Designing an antibody against CheW

A leucine in a short helical stretch, met by a pair of aromatic antibody side chains, marks this site on CheW, a purine-binding chemotaxis protein from Calditrichota.

Target sequence: MKRNEQEWMELTIFQVADVSCAMDILNIKEIIKHLEITRVHNAPPYIRGVASLRGEIITVVDVREKFGFDPIPLNEDMRIIVTSYRGENTGLLVDRVLDVHMVDVDAMEPLASNINGINRDFFSGIYKMESGLAAVLNTEALLQGDSKLNEHVR

Starting antibody Fv: VH: QVQLLESGGGLVQPGRSLRLSCAASGFTLNSLASHWVRQPPGKGLEWVSGSRIIGDSTVYADSVKGRFTISRDSAKNSLHLQMNSLRVEDTALYYCAKDDNGDEPWNVRRRGLAIWGQGTMVTVSS VL: AIRMTQSPSSLSASVGDRVTITCRASQSIRFFLNWYQQKPGKAPNLLIYAADSLQSGVPSRFSGSGSGTDFTLTISSLQPEDFATYYCQQNYNDPLTFGGGTKVEIK

Folding the sequences together gives this model.
């Protein structure tokens, strides 16, 4: 509705392993570069842990693990993309954030097959850049793909 | 250290023009979003216009569309507002404002208007 | 344009009181809601962005909540320097729009 008169959207481009991903900026609350993540005992593997963001405890999802990649140690290039899911802030841990693109909504193409073995339902389409393809993340599907997102902080 | 400084306000008759300037120091103004916001005496805040490098877009409030033009001068690190066909209703304190984009150039819509100038007064009166 | 309605337009309170100000959007703006404080003769000062995120340097007695159409700014224990006018503002869609303001006065 609010985009009926505009034929473009703003996409944040980021990397998860060897996959270039994109996310609608309207789904991003903020992007954090320095955050201590506390591991949660007995959490699902894709839960990297929890973090304190200005006094609020947020769950941090390891997007590598969600995509089926091996996790890596935290490093200075990694970022946490904070999004709102079911009324709560959730962090998405990604390998790096690259750029922001203004894209024509009509230029997005449907995803015909899985990307690198990743469930295509995690994506809402692809966007062709000069540097290659970016898979546009379906954040709701990513966070719902395991029945429900569980918070293990008690 | 980061500052915005408006100038160019004054007393002007209806139908005339003024050009406002906003000089930036401590950062490069050709970063993301920069805006003009006005406040009539004793009244609330009203967004007037915005300019962004990404998408090369300018946008205007309906009340000023067709009369006001926002522009950037990269060489002078400044934002401008050309105000034509001024009306009494345009009387206000005009602020220059922008987002805090931090250290990371890809952070386009992270925060509200974190940086404001002191404002320059425009009075439109017969 | 998205209309922003603030309530109340003014209120009187004492130092130490808990103060709550509300803001309603005419359509969903998700979490793209900012709060500003303005003192007489001064430029606005950003307090809260993204509905609930505290701007650097802002005291922790300020907090924001809400999503969609209904938002709240709370001052947990009012201090003398908090007597000011407060504005909400959406940055979901152009044109950006402000609420009408809420003046907080000493009782």
């Amino acid at each position: 509705m609010k985009r009926n008169e505009q034929e473009w959207m703003e996409l944040t481009i980021f990397q998860v392993a060897d996959v270039s991903c994109a996310m609608d900026i309207l789904n991003i609350k903020e992007i954090i570069k320095h955050l201590e993540i506390t591991r949660v005992h007995n959490a699902p593997p894709y839960i990297r842990g929890v973090a304190s963001l200005r006094g609020e405890i947020i769950t941090v999802v390891d997007v590598r693990e969600k995509f089926g990649f091996d996790p890596i140690p935290l490093n200075e290039d990694m970022r946490i993309i904070v999004t709102s899911y079911r009324g709560e802030n959730t962090g998405l841990l990604v390998d790096r954030v690259l750029d922001v693109h203004m894209v024509d909504v009509d230029a997005m193409e449907p995803l015909a097959s899985n990307i690198n073995g990743i469930n295509r339902d995690f994506f809402s389409g692809i966007y062709k850049m000069e540097s290659g393809l970016a898979a546009v993340l379906n954040t709701e599907a990513l966070l719902q793909g395991d029945s429900k997102l569980n918070e293990h902080v008690r | 250290q980061v500052q915005l400084l408006e100038s160019g306000g004054g007393l002007v008759q209806p139908g005339r023009s003024l050009r406002l300037s906003c000089a930036a120091s401590g950062f490069t103004l050709n970063s993301l979003a920069s805006h003009w916001v006005r406040q009539p005496p004793g009244k609330g805040l009203e967004w007037v216009s915005g300019s962004r490098i990404i998408g090369d877009s300018t946008v205007y409030a309906d009340s000023v569309k067709g009369r006001f033009t926002i522009s950037r001068d990269s060489a002078k690190n400044s934002l401008h507002l050309q105000m034509n066909s001024l009306r009494v209703e345009d009387t206000a304190l005009y602020y220059c404002a922008k987002d805090d984009n931090g250290d990371e150039p890809w952070n386009v819509r992270r925060r509200g208007l974190a940086i404001w100038g002191q404002g320059t007064m425009v009075t439109v009166s017969s | 344009a998205i209309r922003m309605t603030q309530s109340p337009s003014s209120l009187s309170a004492s130092v130490g009181d808990r103060v709550t100000i509300t803001c309603r959007a005419s359509q969903s703006i998700r979490f793209f809601l900012n709060w500003y404080q303005q003192k007489p003769g001064k430029a606005p000062n950003l307090l809260i962005y993204a509905a609930d995120s505290l701007q650097s340097g802002v005291p922790s007695r300020f907090s924001g909540s809400g999503s969609g159409t209904d938002f709240t700014l709370t001052i947990s224990s009012l201090q003398p320097e908090d007597f000011a006018t407060y504005y909400c503002q959406q940055n979901y869609n152009d044109p950006l729009t402000f609420g009408g303001g809420t003046k907080v006065e000493i009782k």

All structures here are modelled, and every verdict on binding is a prediction from those models, not a measurement. Numbering runs sequentially along each chain. Antibody residues carry VH or VL; unprefixed residues belong to CheW. Each step alters the template, the best design so far.

1. Which binds more strongly, the template or a variant with VH V108G and VL Y49H? Result: the template, by a wide predicted margin. VH V108 in CDR-H3 rests against I25 and V100, while framework VL Y49 hydrogen-bonds to E30. Glycine removes a hydrophobic side chain and histidine shortens a donor's reach, but the variant has no reliable pose, and either could be responsible.

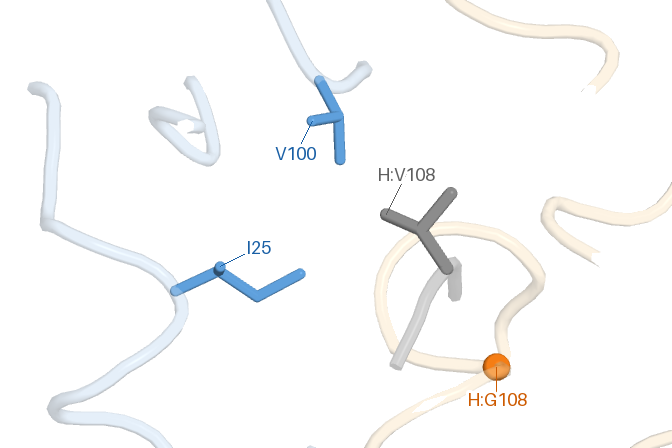
VH V108G beside I25 and V100, with the old side chain gray, the new one orange and target residues blue. Each close-up shows one of several predicted models, with close polar atoms joined by dashes; the text counts only contacts that most of the models share.

2. How would you characterise binding after VL S53N? Result: severely impaired in the prediction. This CDR-L2 serine hydrogen-bonds to R54. Asparagine can also form hydrogen bonds, yet the model finds no convincing placement, suggesting that polarity alone is not enough here.

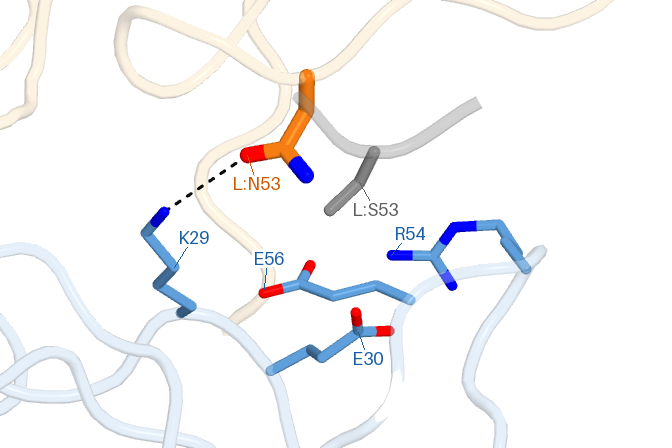
VL S53N near K29, E30 and R54.

3. Do VH W106E and VL F32L compromise recognition? Result: no, predicted recognition improves, and both enter the template. The CDR-H3 tryptophan covers I31, V97, L98 and D99, whereas glutamate only grazes V97 and L98. In CDR-L1, leucine keeps phenylalanine's contact with L26. The pose shifts: VH R109 gains a salt bridge to E30, and VH R110 meets I25 as VH V108 leaves it. The rearrangement may explain the gain, but neither substitution can be credited alone.

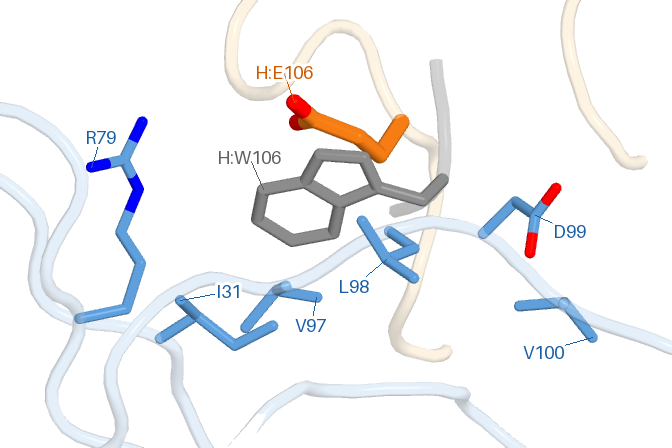
VH W106E with I31, R79, V97, L98 and D99.

4. Rank VL F31D against the template: which is stronger? Result: the template is predicted to bind far more strongly. The CDR-L1 phenylalanine lies across N27, I28, K29 and S84. Aspartate might seem a partner for K29, but it yields no dependable pose, probably because a small charged group cannot replace the ring's broad contact.

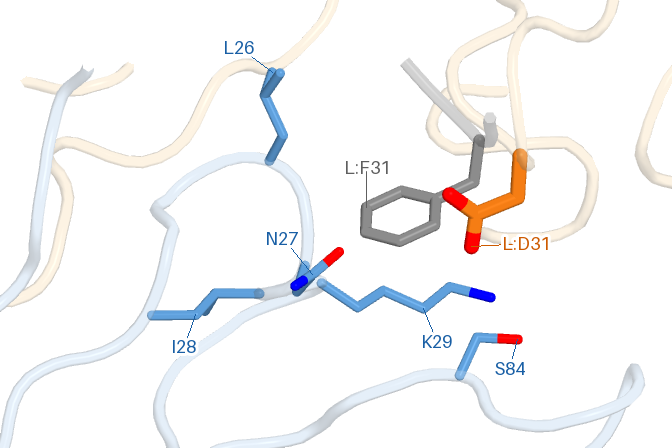
VL F31D facing N27, I28, K29 and S84.

5. What does VL F31Y do to binding? Result: predicted binding is greatly impaired. Tyrosine still touches N27, K29 and S84 and adds hydrogen bonds to the backbone of L26, N27 and I28. VL Y49 gains one to R54, but VH R109 loses its salt bridge to E30. Accommodating the hydroxyl may disturb the wider fit; extra hydrogen bonds need not mean a better interface.

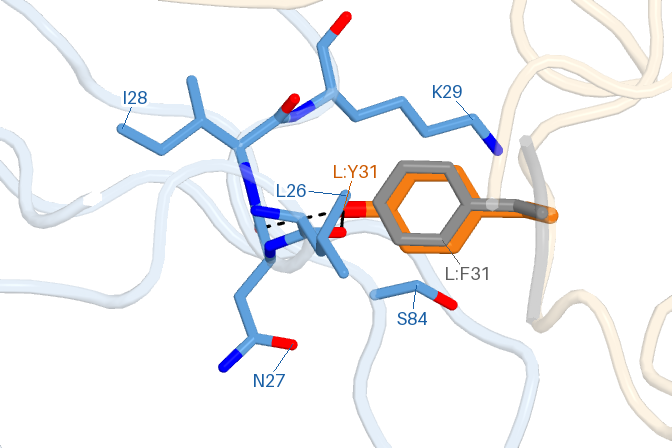
VL F31Y alongside L26, N27, I28, K29 and S84.

6. Is recognition compromised by VL Y49R with VL Y92D? Result: yes, heavily, according to the model. Arginine hardly reaches E30, to which VL Y49 hydrogen-bonds, and aspartate in CDR-L3 gives up most of the contact VL Y92 makes with L26. VH R109 and VH R110 also lose their salt bridges to E30 and E10, and VH R110 leaves I25. The damage seems to spread across both chains.

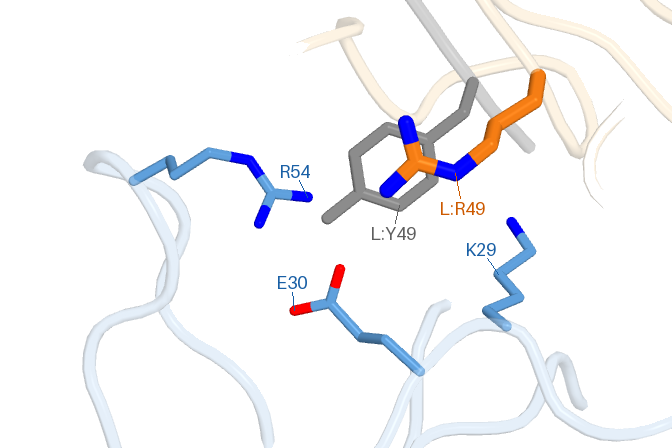
VL Y49R near K29, E30 and R54.

7. Which ranks higher, VL R30G or the template? Result: the template is expected to bind much more tightly. This CDR-L1 arginine forms a salt bridge with D24 and a hydrogen bond with N27. Glycine offers neither and loosens the backbone, which plausibly explains why no trustworthy pose emerges.

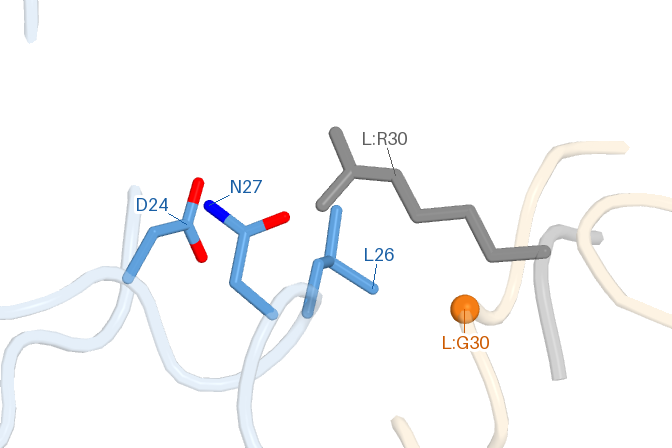
VL R30G beside D24, L26 and N27.

8. How does binding respond to VH R109K? Result: it is predicted to weaken. The CDR-H3 arginine lies against I28 and E30, forming a salt bridge with the latter. Lysine retains only the packing against E30. Keeping the charge is apparently insufficient without arginine's reach and flat end group.

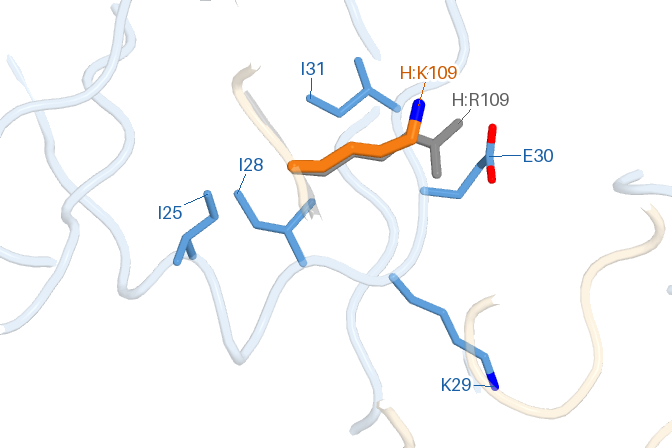
VH R109K with I28 and E30.

9. Does recognition suffer with VH R52T and VH R110P? Result: yes, the predicted loss is large. VH R52 in CDR-H2 merely brushes E10, while VH R110 in CDR-H3 forms a salt bridge with it and leans on I25 and L26. The variant cannot be placed with confidence. Proline, which removes the charge and constrains the loop, is the likelier culprit, though it is not tested alone.

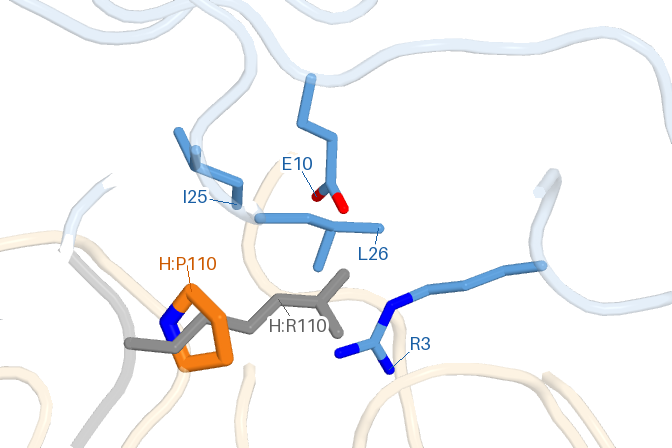
VH R110P near E10, I25 and L26.

10. Set VL L32Y with VL S53N against the template: which binds better? Result: the template, far ahead in the prediction. VL L32 touches L26 and VL S53 hydrogen-bonds to R54; the variant has no credible pose. Since asparagine alone is damaging in step 2, this says little about tyrosine.

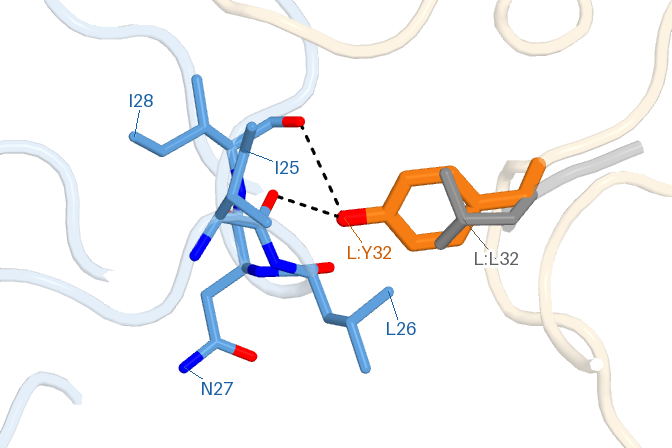
VL L32Y beside I25, L26 and N27.

11. What is the binding outcome of VH S57A with VH R109F? Result: predicted binding improves, and both join the template. VH position 57 in CDR-H2 makes no lasting contact in either form. Phenylalanine surrenders arginine's salt bridge but spreads over I28, K29, E30 and I31. VH E104 regains its starting salt bridge to K33, while VH R110 leaves I25 and VL S53 loses its bond to R54. Together with step 8, this suggests that broad packing matters more than charge at VH position 109, although the alanine may contribute.

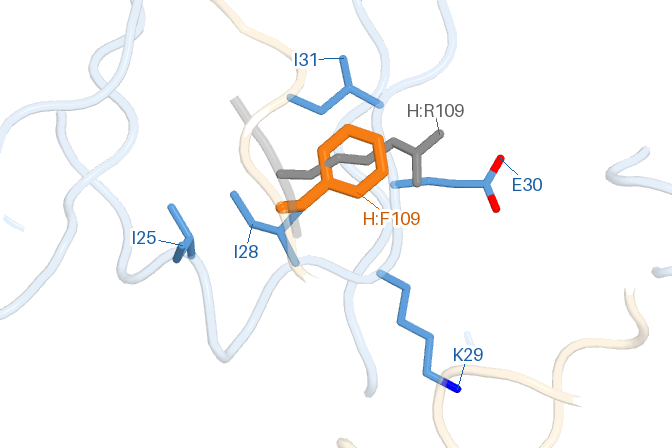
VH R109F against I28, K29, E30 and I31.

12. Does VL S53L compromise recognition? Result: no, predicted recognition improves greatly, and leucine stays in the template. The serine by now scarcely touches R54. Leucine instead nestles against K29 and CheW's own L53. VH R111 gains a salt bridge to E30, despite approaching the like-charged R54, and VL D52 gains a hydrogen bond to N89. A nonpolar side chain seems to suit the lysine's hydrocarbon stem and the neighbouring leucine, as the similarly sized but polar asparagine would not.

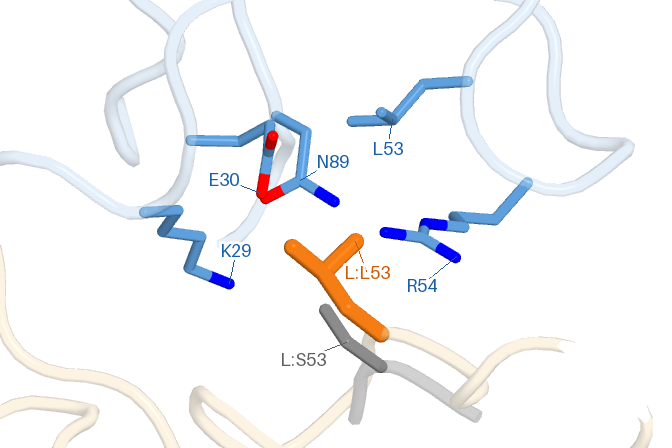
VL S53L with the target's K29, L53 and R54.

13. Which is the stronger binder, the template or one carrying VL Y49R and VL L53W? Result: the template, with a large predicted lead. Arginine trades tyrosine's hydrogen bonds to E30 and R54 for a salt bridge to E30 and a bond to the K29 backbone. Tryptophan leaves K29 and contacts E30, L53, R54 and V82. Although VH F109 reaches I25, CDR-H3 loses its links from VH E104 to K33, VH P105 to D99 and VH E106 to V97. Local gains may come at the cost of the heavy chain's seating.

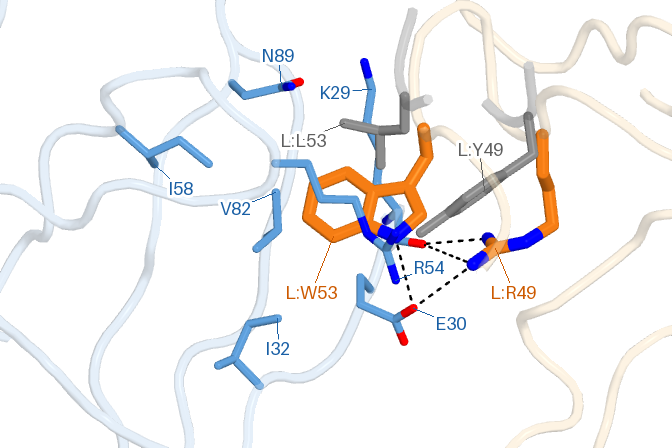
VL L53W and VL Y49R among K29, E30, R54 and V82.

14. How would you describe binding after VH I54M and VL S56E? Result: essentially unchanged in the prediction, so the template stands. Methionine in CDR-H2 extends isoleucine's contact with M102 to V100 and H101. Glutamate in CDR-L2 forms a salt bridge with R54, which serine only skims. The contacts do not explain why these additions bring no gain.

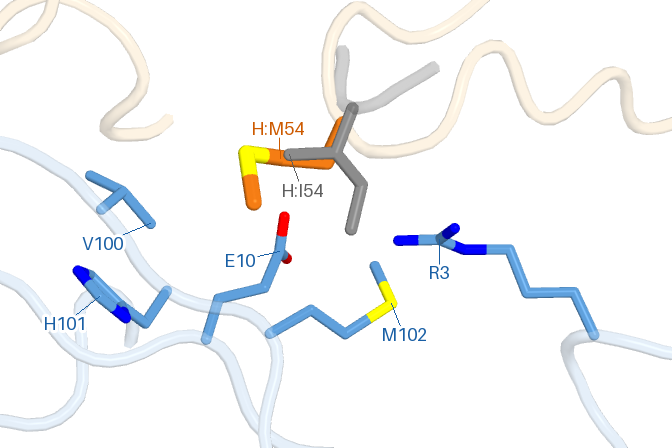
VH I54M beside V100, H101 and M102.

The best design is that of step 12, predicted to bind far better than the start. It carries VH S57A, VH W106E, VH R109F, VL F32L and VL S53L.

Final sequence: VH: QVQLLESGGGLVQPGRSLRLSCAASGFTLNSLASHWVRQPPGKGLEWVSGSRIIGDATVYADSVKGRFTISRDSAKNSLHLQMNSLRVEDTALYYCAKDDNGDEPENVFRRGLAIWGQGTMVTVSS VL: AIRMTQSPSSLSASVGDRVTITCRASQSIRFLLNWYQQKPGKAPNLLIYAADLLQSGVPSRFSGSGSGTDFTLTISSLQPEDFATYYCQQNYNDPLTFGGGTKVEIK

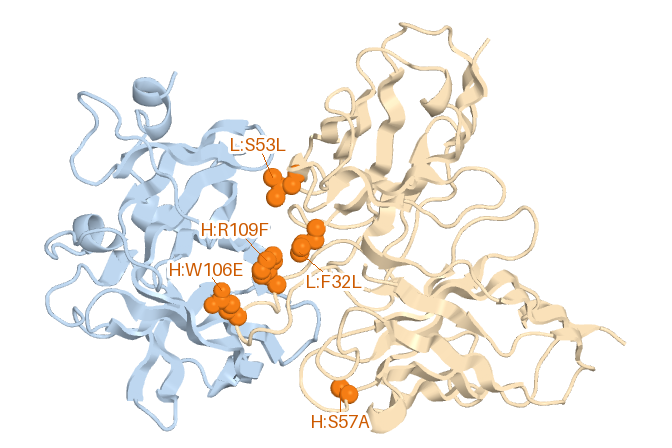
The whole final complex, with CheW pale blue, the antibody pale orange and side chains that differ from the start as orange spheres.

What does CheW want from a binder? The predictions favor nonpolar cover along L26 to I31: phenylalanine at VL 31 and VH 109, leucine at VL 53 against K29 and the target's L53, and VL L32 and VL Y92 around L26. They favor complementary polar partners nearby, with VL R30 at D24, VH R110 at E10, VH R111 at E30, VL D52 at K29, VH E104 at K33, VH E106 at R79, and VL Y49 bonding to E30 and R54. They disfavor aspartate or tyrosine at VL 31, asparagine at VL 53, glycine at VL 30 and lysine at VH 109. Arginine at VL 49 is suspect, though seen only in paired substitutions. Throughout, the models favor preserving the fit of both chains over adding isolated bonds.